Side-chain swaps in a minibinder against a bacterial cupin

The target is a bacterial cupin domain-containing protein, or possibly one domain of it: MDDQSANSAGSTPSDAQTRQPTIQVTPVGARPSALGAAELFTGTVVVDGMFGPNSHSMGSGALVTFTPGARTAWHAHPVGQILIVTAGQGWIQAWGEERRALHPGDVAWIPPGVKHWHGASATHSMAHIAIQELRDGTAAQWMEHVNDGQYAA

The starting binder has 78 residues: RRIVFESGTVLDLDDEDLTPAELQNYMMLAQFDKAVAEVRARKAGGDEEARRRHEARAEELARIFARLLRRLRELLRR

Backbone model:
Amino acid sequence: MDDQSANSAGSTPSDAQTRQPTIQVTPVGARPSALGAAELFTGTVVVDGMFGPNSHSMGSGALVTFTPGARTAWHAHPVGQILIVTAGQGWIQAWGEERRALHPGDVAWIPPGVKHWHGASATHSMAHIAIQELRDGTAAQWMEHVNDGQYAA
Amino acid sequence: RRIVFESGTVLDLDDEDLTPAELQNYMMLAQFDKAVAEVRARKAGGDEEARRRHEARAEELARIFARLLRRLRELLRR
Repeated sequence: MDDQSANSAGSTPSDAQTRQPTIQVTPVGARPSALGAAELFTGTVVVDGMFGPNSHSMGSGALVTFTPGARTAWHAHPVGQILIVTAGQGWIQAWGEERRALHPGDVAWIPPGVKHWHGASATHSMAHIAIQELRDGTAAQWMEHVNDGQYAA
Repeated sequence: RRIVFESGTVLDLDDEDLTPAELQNYMMLAQFDKAVAEVRARKAGGDEEARRRHEARAEELARIFARLLRRLRELLRR
């Protein structure tokens, strides 16, 4: 409990000394959408921030929507990443492995340091929530774009 | 002081009334723009002035992120 220096001999502390944490609700649509930067994505990608770090967590979350054929660059997360697919049809691939399909309701855990990409299929859009933690101000190490040959493999 | 993100969003660092949600959003923008600057630095090739400019931008965004995080933590301490 936060305690301000108050004179206990004559006054009751005011509202500043006994605050209770409150539930914070950010309504759908309260934050503007942003286009994904061409340095980090191929194709058209929309990023909607959902939550970010606070005093108790360095976690962050965004809803990411990919048009058909759009995808991230190759990248890794120093603390790992969770993807929760909400719509459409997509792919995820770790470097050196076969790509794997993503469908609504799927949950992917990408372990720390795994070089990977994810995005929509060639024919359908895909949306997922991405949840990751920031370490030393960094959520991801971004690498080269996924070229069309890699994407199709 | 004004920071313009790649999205066109503007942050006034002197705005003392930013809410926790706004601070978190600006922190996310700073992280994305830092990543963009780092990629641009790697792609600068032999253009050393461009590389240094992009590296300086990435460092600036890291400092902005740290400042926003400190402000957020102060607000959430109650």

The site is mostly loops. The binder's first helix lies along target L40, V47, G49, P53 and W142, and its second helix meets target N54, S55 and M58. All structures and binding changes here are computed, not measured in the lab. Each step makes swaps in the running best binder, and residues belong to the binder unless marked as the target's.

1. Q31 rests on target L134 and G137, and L76 on target N54 and S55. Does Q31E+L76E leave predicted binding better or worse? Result: Much better, and both swaps carry forward. E31 hydrogen-bonds to the backbone of target A139, and E76 to the backbone and side chain of target S55. Carboxylates probably suit the exposed hydrogen-bond donors of these loops, though neither swap is tested alone.

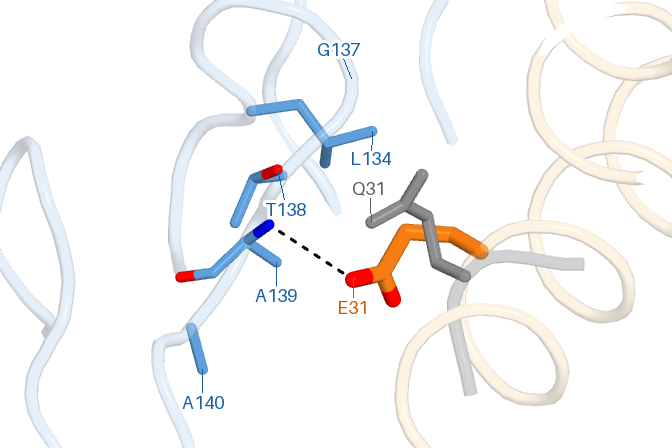
Q31E beside target L134 and G137 to A140, with the old side chain gray, the new one orange and target residues blue. Only one of the repeated predictions is pictured each time, with dashes for its possible hydrogen bonds; the description keeps to bonds found in a majority of the models.

2. V39 touches target E39, and L69 touches target M58. How would V39I+L69Y change the interaction? Result: It is predicted to strengthen it, and both swaps join the running best. I39 keeps the same partner, while Y69 extends to target P53 and N54 and hydrogen-bonds to the latter's backbone. A ring with a polar tip plausibly fits this loop well, but I39 may share the credit.

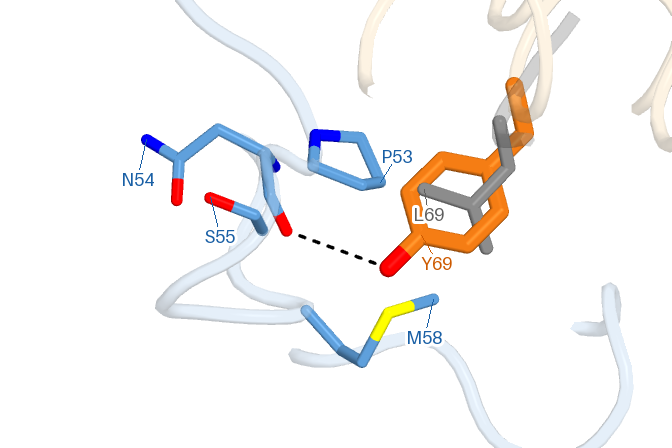
L69Y among target P53, N54, S55 and M58.

3. L29 grazes target A34, while E31 and R42 hydrogen-bond to the backbones of target A139 and W142, respectively. Is L29R+E31R+R42G likely to hurt? Result: Yes, predicted binding falls sharply. R29 only skims the target, and both backbone bonds vanish, as does K34's bond to target T138. Arginine cannot replace glutamate as an acceptor, and glycine has no side chain to offer, so either may contribute.

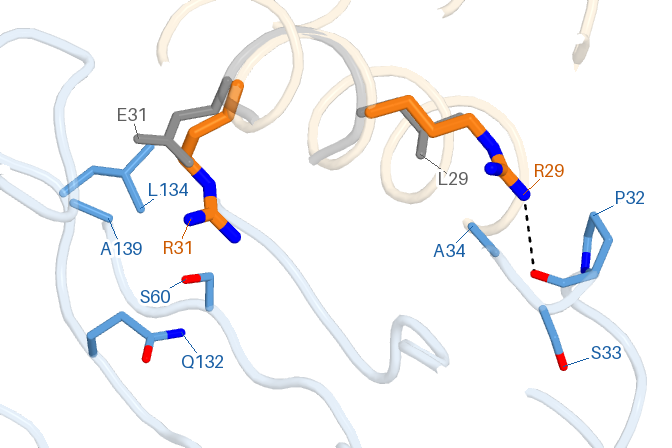
E31R and L29R near target P32, S33, A34, L134 and A139.

4. S7 sits against target A34, and R42 bonds to the backbone of target W142. Would S7A+R42L improve on the running best? Result: No, it is a large predicted setback. The binder shifts, A7 makes only faint contact, and L42 has no steady partner. Like glycine, leucine lacks the donor group that may tether this end of the helix.

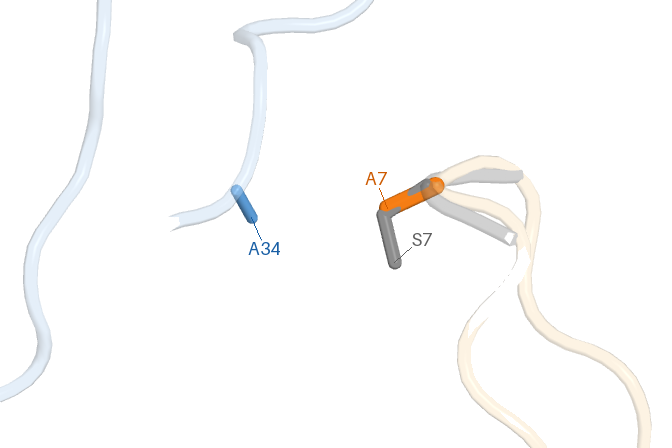
S7A next to target A34.

5. E31 bonds to target A139, and R77 brushes target R19. Should we expect E31M+R77L to boost binding? Result: No, expect a steep decline. M31 lies against target L134 and A139 without the hydrogen bond, and L77 has no lasting contact. M28 and F32 also slip off target V47. Nonpolar packing at position 31 seems a poor substitute for the polar link.

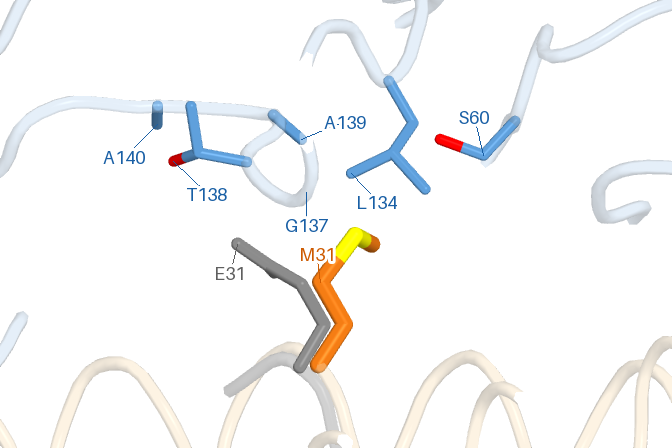
E31M beside target L134 and G137 to A140.

6. A21's backbone bonds to target R31, and E76 bonds to target S55. Would you keep A21Q+E76T or drop it? Result: Drop it; predicted binding suffers badly. Q21 bonds to target T26, but the binder moves and Q24 loses its bond to target G52. T76 hardly reaches target S55, suggesting that threonine is too short to stand in for glutamate.

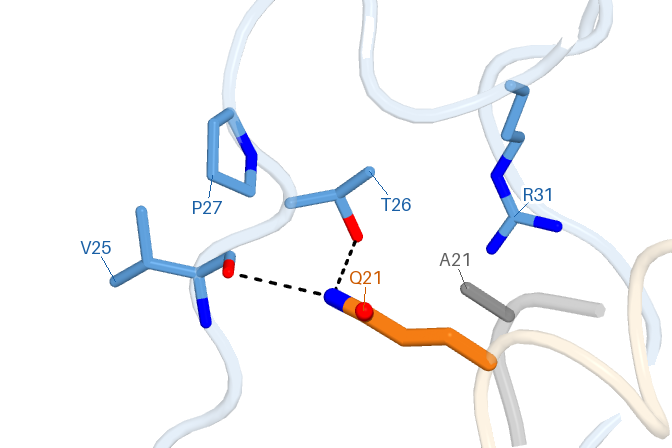
A21Q near target V25, T26, P27 and R31.

7. A21 meets target R31 through its backbone, and V36 nestles against target E39 and L40. Is predicted binding better or worse with A21R+V36K? Result: Much worse. The binder is displaced, R21 only grazes target D3 and T26, and K36 moves to target A37 without pairing with the acidic target E39. Both positions may prefer compact side chains.

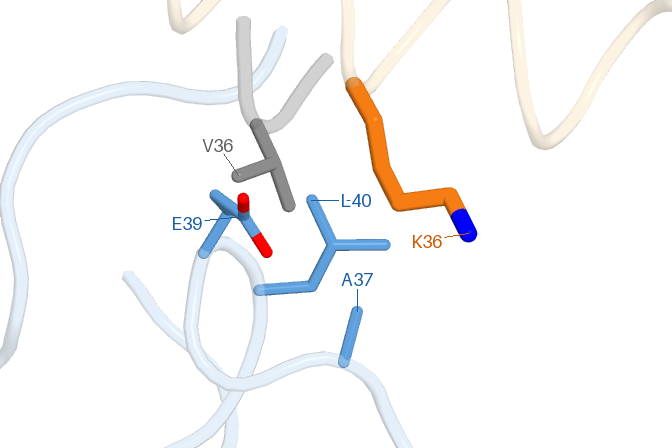
V36K beside target A37, E39 and L40.

8. E76 bonds to the backbone and side chain of target S55, and R78 lightly touches target R19. How would E76R+R78Q change the interaction? Result: It is predicted to weaken it greatly. Q78 remains peripheral. R76 still bonds to the serine's side chain but loses its backbone. A hydroxyl can partner donors or acceptors, whereas a backbone NH needs an acceptor, which may explain a preference for glutamate.

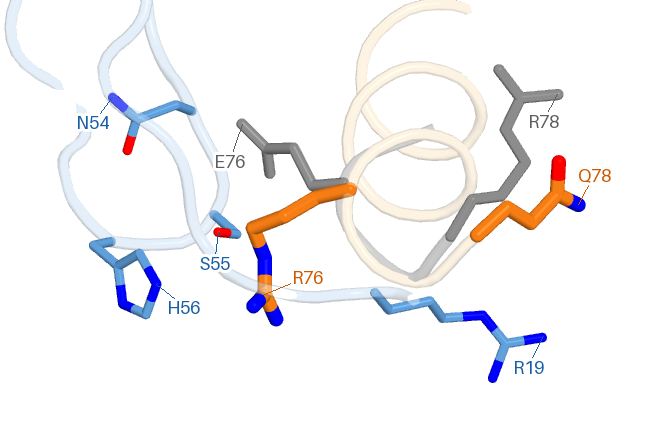
E76R and R78Q near target R19, N54, S55 and H56.

9. M27 leans on target P53, and V36 on target E39 and L40. Is M27Y+V36N likely to hurt? Result: Yes, predicted binding drops severely. The model cannot place the binder reliably, so there are no new contacts to interpret. A bulky ring by the proline or a polar amide by the leucine could be responsible, but both are guesses.

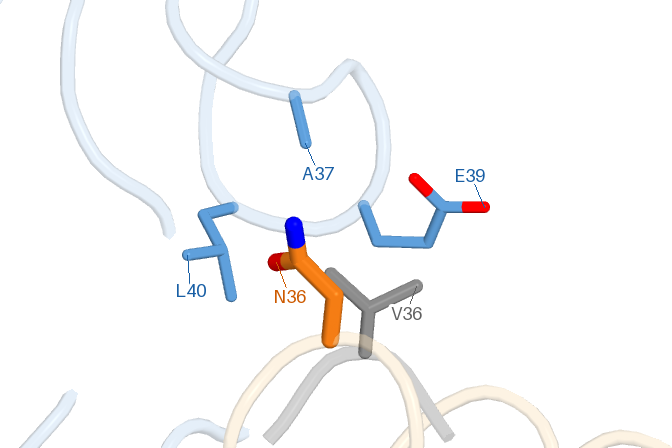
V36N with target A37, E39 and L40.

10. Q24 hydrogen-bonds to target R31 and the backbones of target G52 and P53, while N25 touches target R31. Would Q24M+N25I be an improvement? Result: No, the model gives a major setback. The binder repositions, with M24 on target G52 and N54, and I25 on target P32, M50 and F51. The added nonpolar contact apparently cannot replace the glutamine's hydrogen bonds.

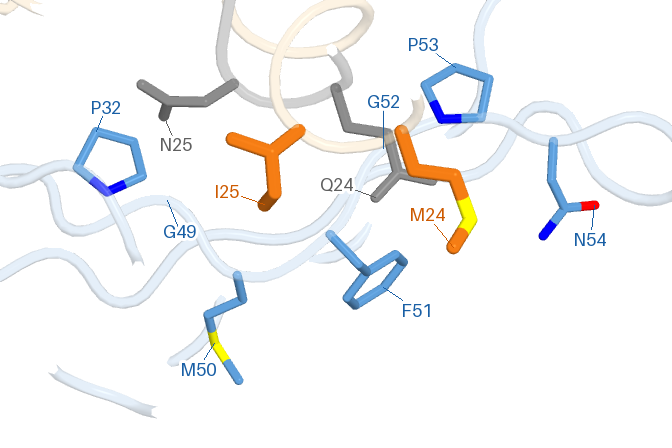
Q24M and N25I near target P32 and G49 to N54.

11. P20 grazes target Q24, and R78 grazes target R19. Should we expect a boost from P20T+R78Q? Result: No, expect a large decline. T20 sits more closely on target Q24, and Q78's backbone bonds to target R19. These contacts do not explain the loss.

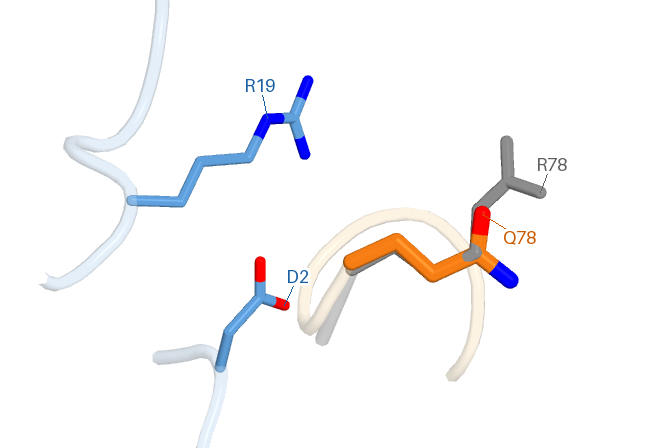
R78Q near target D2 and R19.

12. M28 covers target V47 and G49, and I39 touches target E39. Would you keep M28W+I39Y or drop it? Result: Drop it; predicted binding is far poorer. W28 additionally reaches target A62 and Y39 bonds to target H145, but F32 loses target V47. The rigid rings may disturb neighboring packing more than their new contacts help.

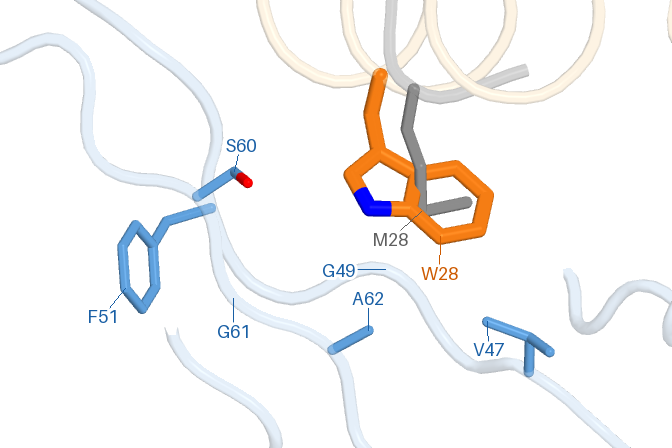
M28W among target V47, G49, F51 and A62.

13. M28 rests on target V47 and G49, R40 forms a salt bridge with target E39, and R78 brushes target R19. Does M28K+R40K+R78L make predicted binding better or worse? Result: Far worse. K40 preserves the salt bridge, but neither K28 nor L78 holds a steady contact. Putting a charge against the nonpolar patch at target V47 is the likeliest cost.

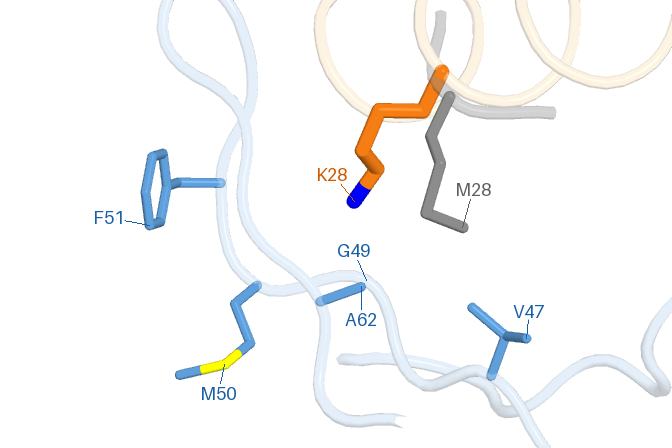
M28K near target V47, G49, F51 and A62.

14. E31 bonds to target A139, F32 lies on target L40 and V47, and R73 touches target S55. How would E31N+F32Y+R73K change the interaction? Result: It is expected to weaken it considerably. K73 keeps its contact, but the shorter N31 only skims its loop. Y32 bonds to the backbone of target A37 and leaves target V47. Lost reach at 31 and lost nonpolar contact at 32 could both matter.

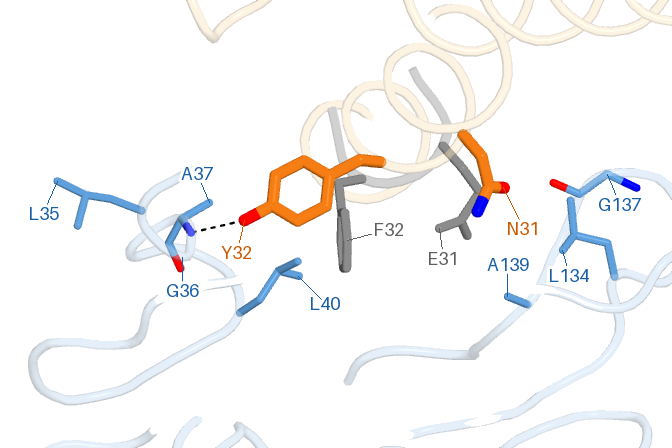
E31N and F32Y near target A37, L40, L134, G137 and A139.

15. T9 has no steady partner, F32 covers target L40 and V47, and R73 rests on target S55. Is T9N+F32M+R73L likely to hurt? Result: No, it is predicted to help, and all three swaps carry forward. N9 brushes target P32, S33 and A34, while M32 and L73 keep the same partners. Flexible methionine may settle onto the nonpolar patch more easily than a ring, but the contacts do not reveal which swap helps.

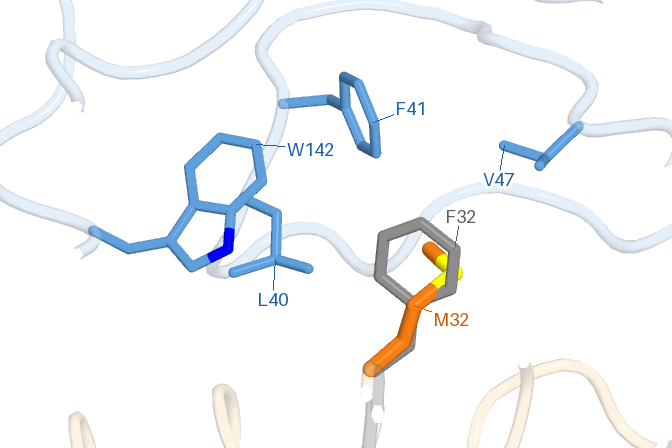
F32M among target L40, F41, V47 and W142.

16. N9 skims target P32 to A34, and Q24 bonds to target R31, G52 and P53. Would N9D+Q24L improve on the running best? Result: No, it is a predicted setback. D9 loses contact. L24 bonds to target R31 through its own backbone but no longer bonds to target G52 or P53. As with methionine here, the missing amide is a plausible cause.

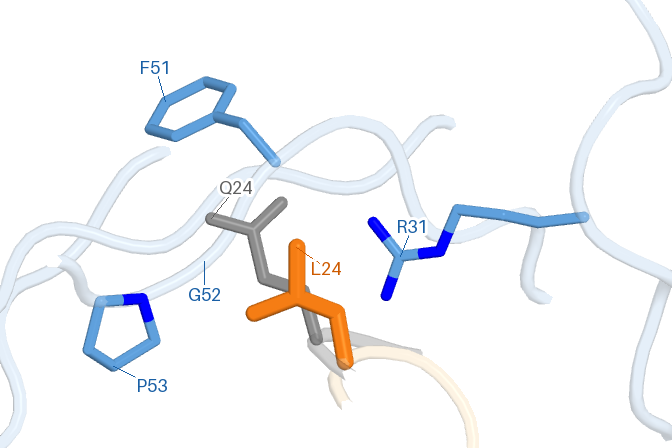
Q24L beside target R31, F51, G52 and P53.

17. M27 touches target P53, M28 touches target V47 and G49, and V36 touches target E39 and L40. Should we expect M27F+M28Y+V36I to boost binding? Result: No, expect a sharp fall. All three keep their partners and I36 adds target A37, yet Q24 loses its bond to target R31. Extra bulk may strain the fit, though the contacts explain little of so large a drop.

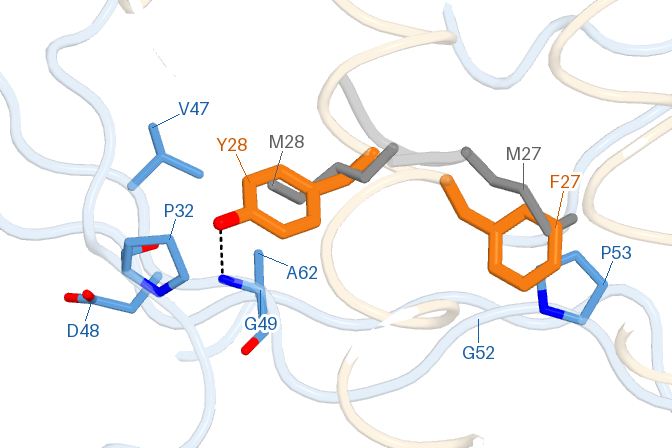
M28Y and M27F near target V47, G49, G52 and P53.

18. E6 has no steady partner, E31 bonds to target A139, and E76 bonds to target S55. Would you keep E6R+E31K+E76T or drop it? Result: Drop it; predicted binding suffers heavily. R6 gains a salt bridge with target E39 and K31 bonds to target S60, but the bonds to target A139 and S55 disappear. K34 also releases target T138. The new polar links apparently do not make up for those the glutamates provided.

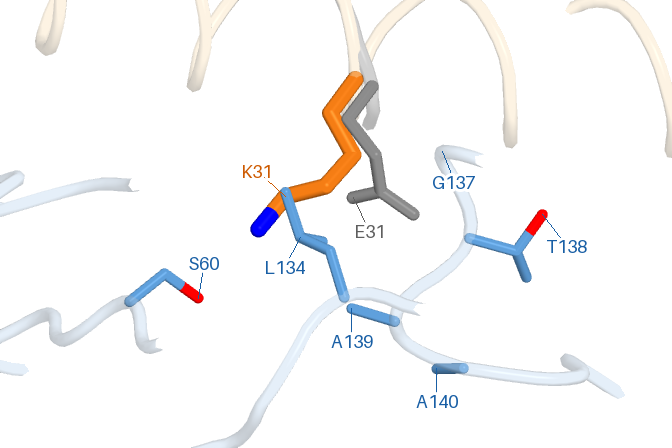
E31K near target S60, L134 and G137 to A140.

The best design overall comes from step 15 and differs from the start by T9N+Q31E+F32M+V39I+L69Y+R73L+L76E. It is predicted to bind far better, with a confidently modelled interface: RRIVFESGNVLDLDDEDLTPAELQNYMMLAEMDKAVAEIRARKAGGDEEARRRHEARAEELARIFARLYRRLLELERR

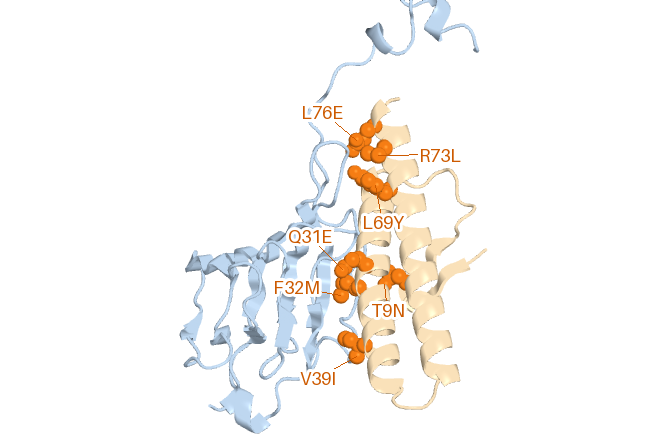
The final complex, with the target pale blue, the binder pale orange and side chains that differ from the start as orange spheres.

Because swaps always came in groups, the preferences at single positions are inferences. The predictions favor polar side chains that reach the target's loop backbones: glutamate at 31 for target A139, glutamate at 76 for target S55, glutamine at 24 for target G52 and P53, tyrosine at 69 for target N54, and arginine at 42 for target W142. K34 at target T138 and R40 at target E39 add further polar links.

Between these, the predictions favor modestly sized nonpolar residues: methionines at 27, 28 and 32 against target P53, G49, V47 and L40, with valine at 36 and isoleucine at 39 beside target E39. They disfavor variants with rings at 27 or 28, lysine at 28, polar residues at 36, long side chains at 21, or nonpolar replacements at 24 and 42. Most consistently, they disfavor giving up either glutamate, even when new contacts form elsewhere.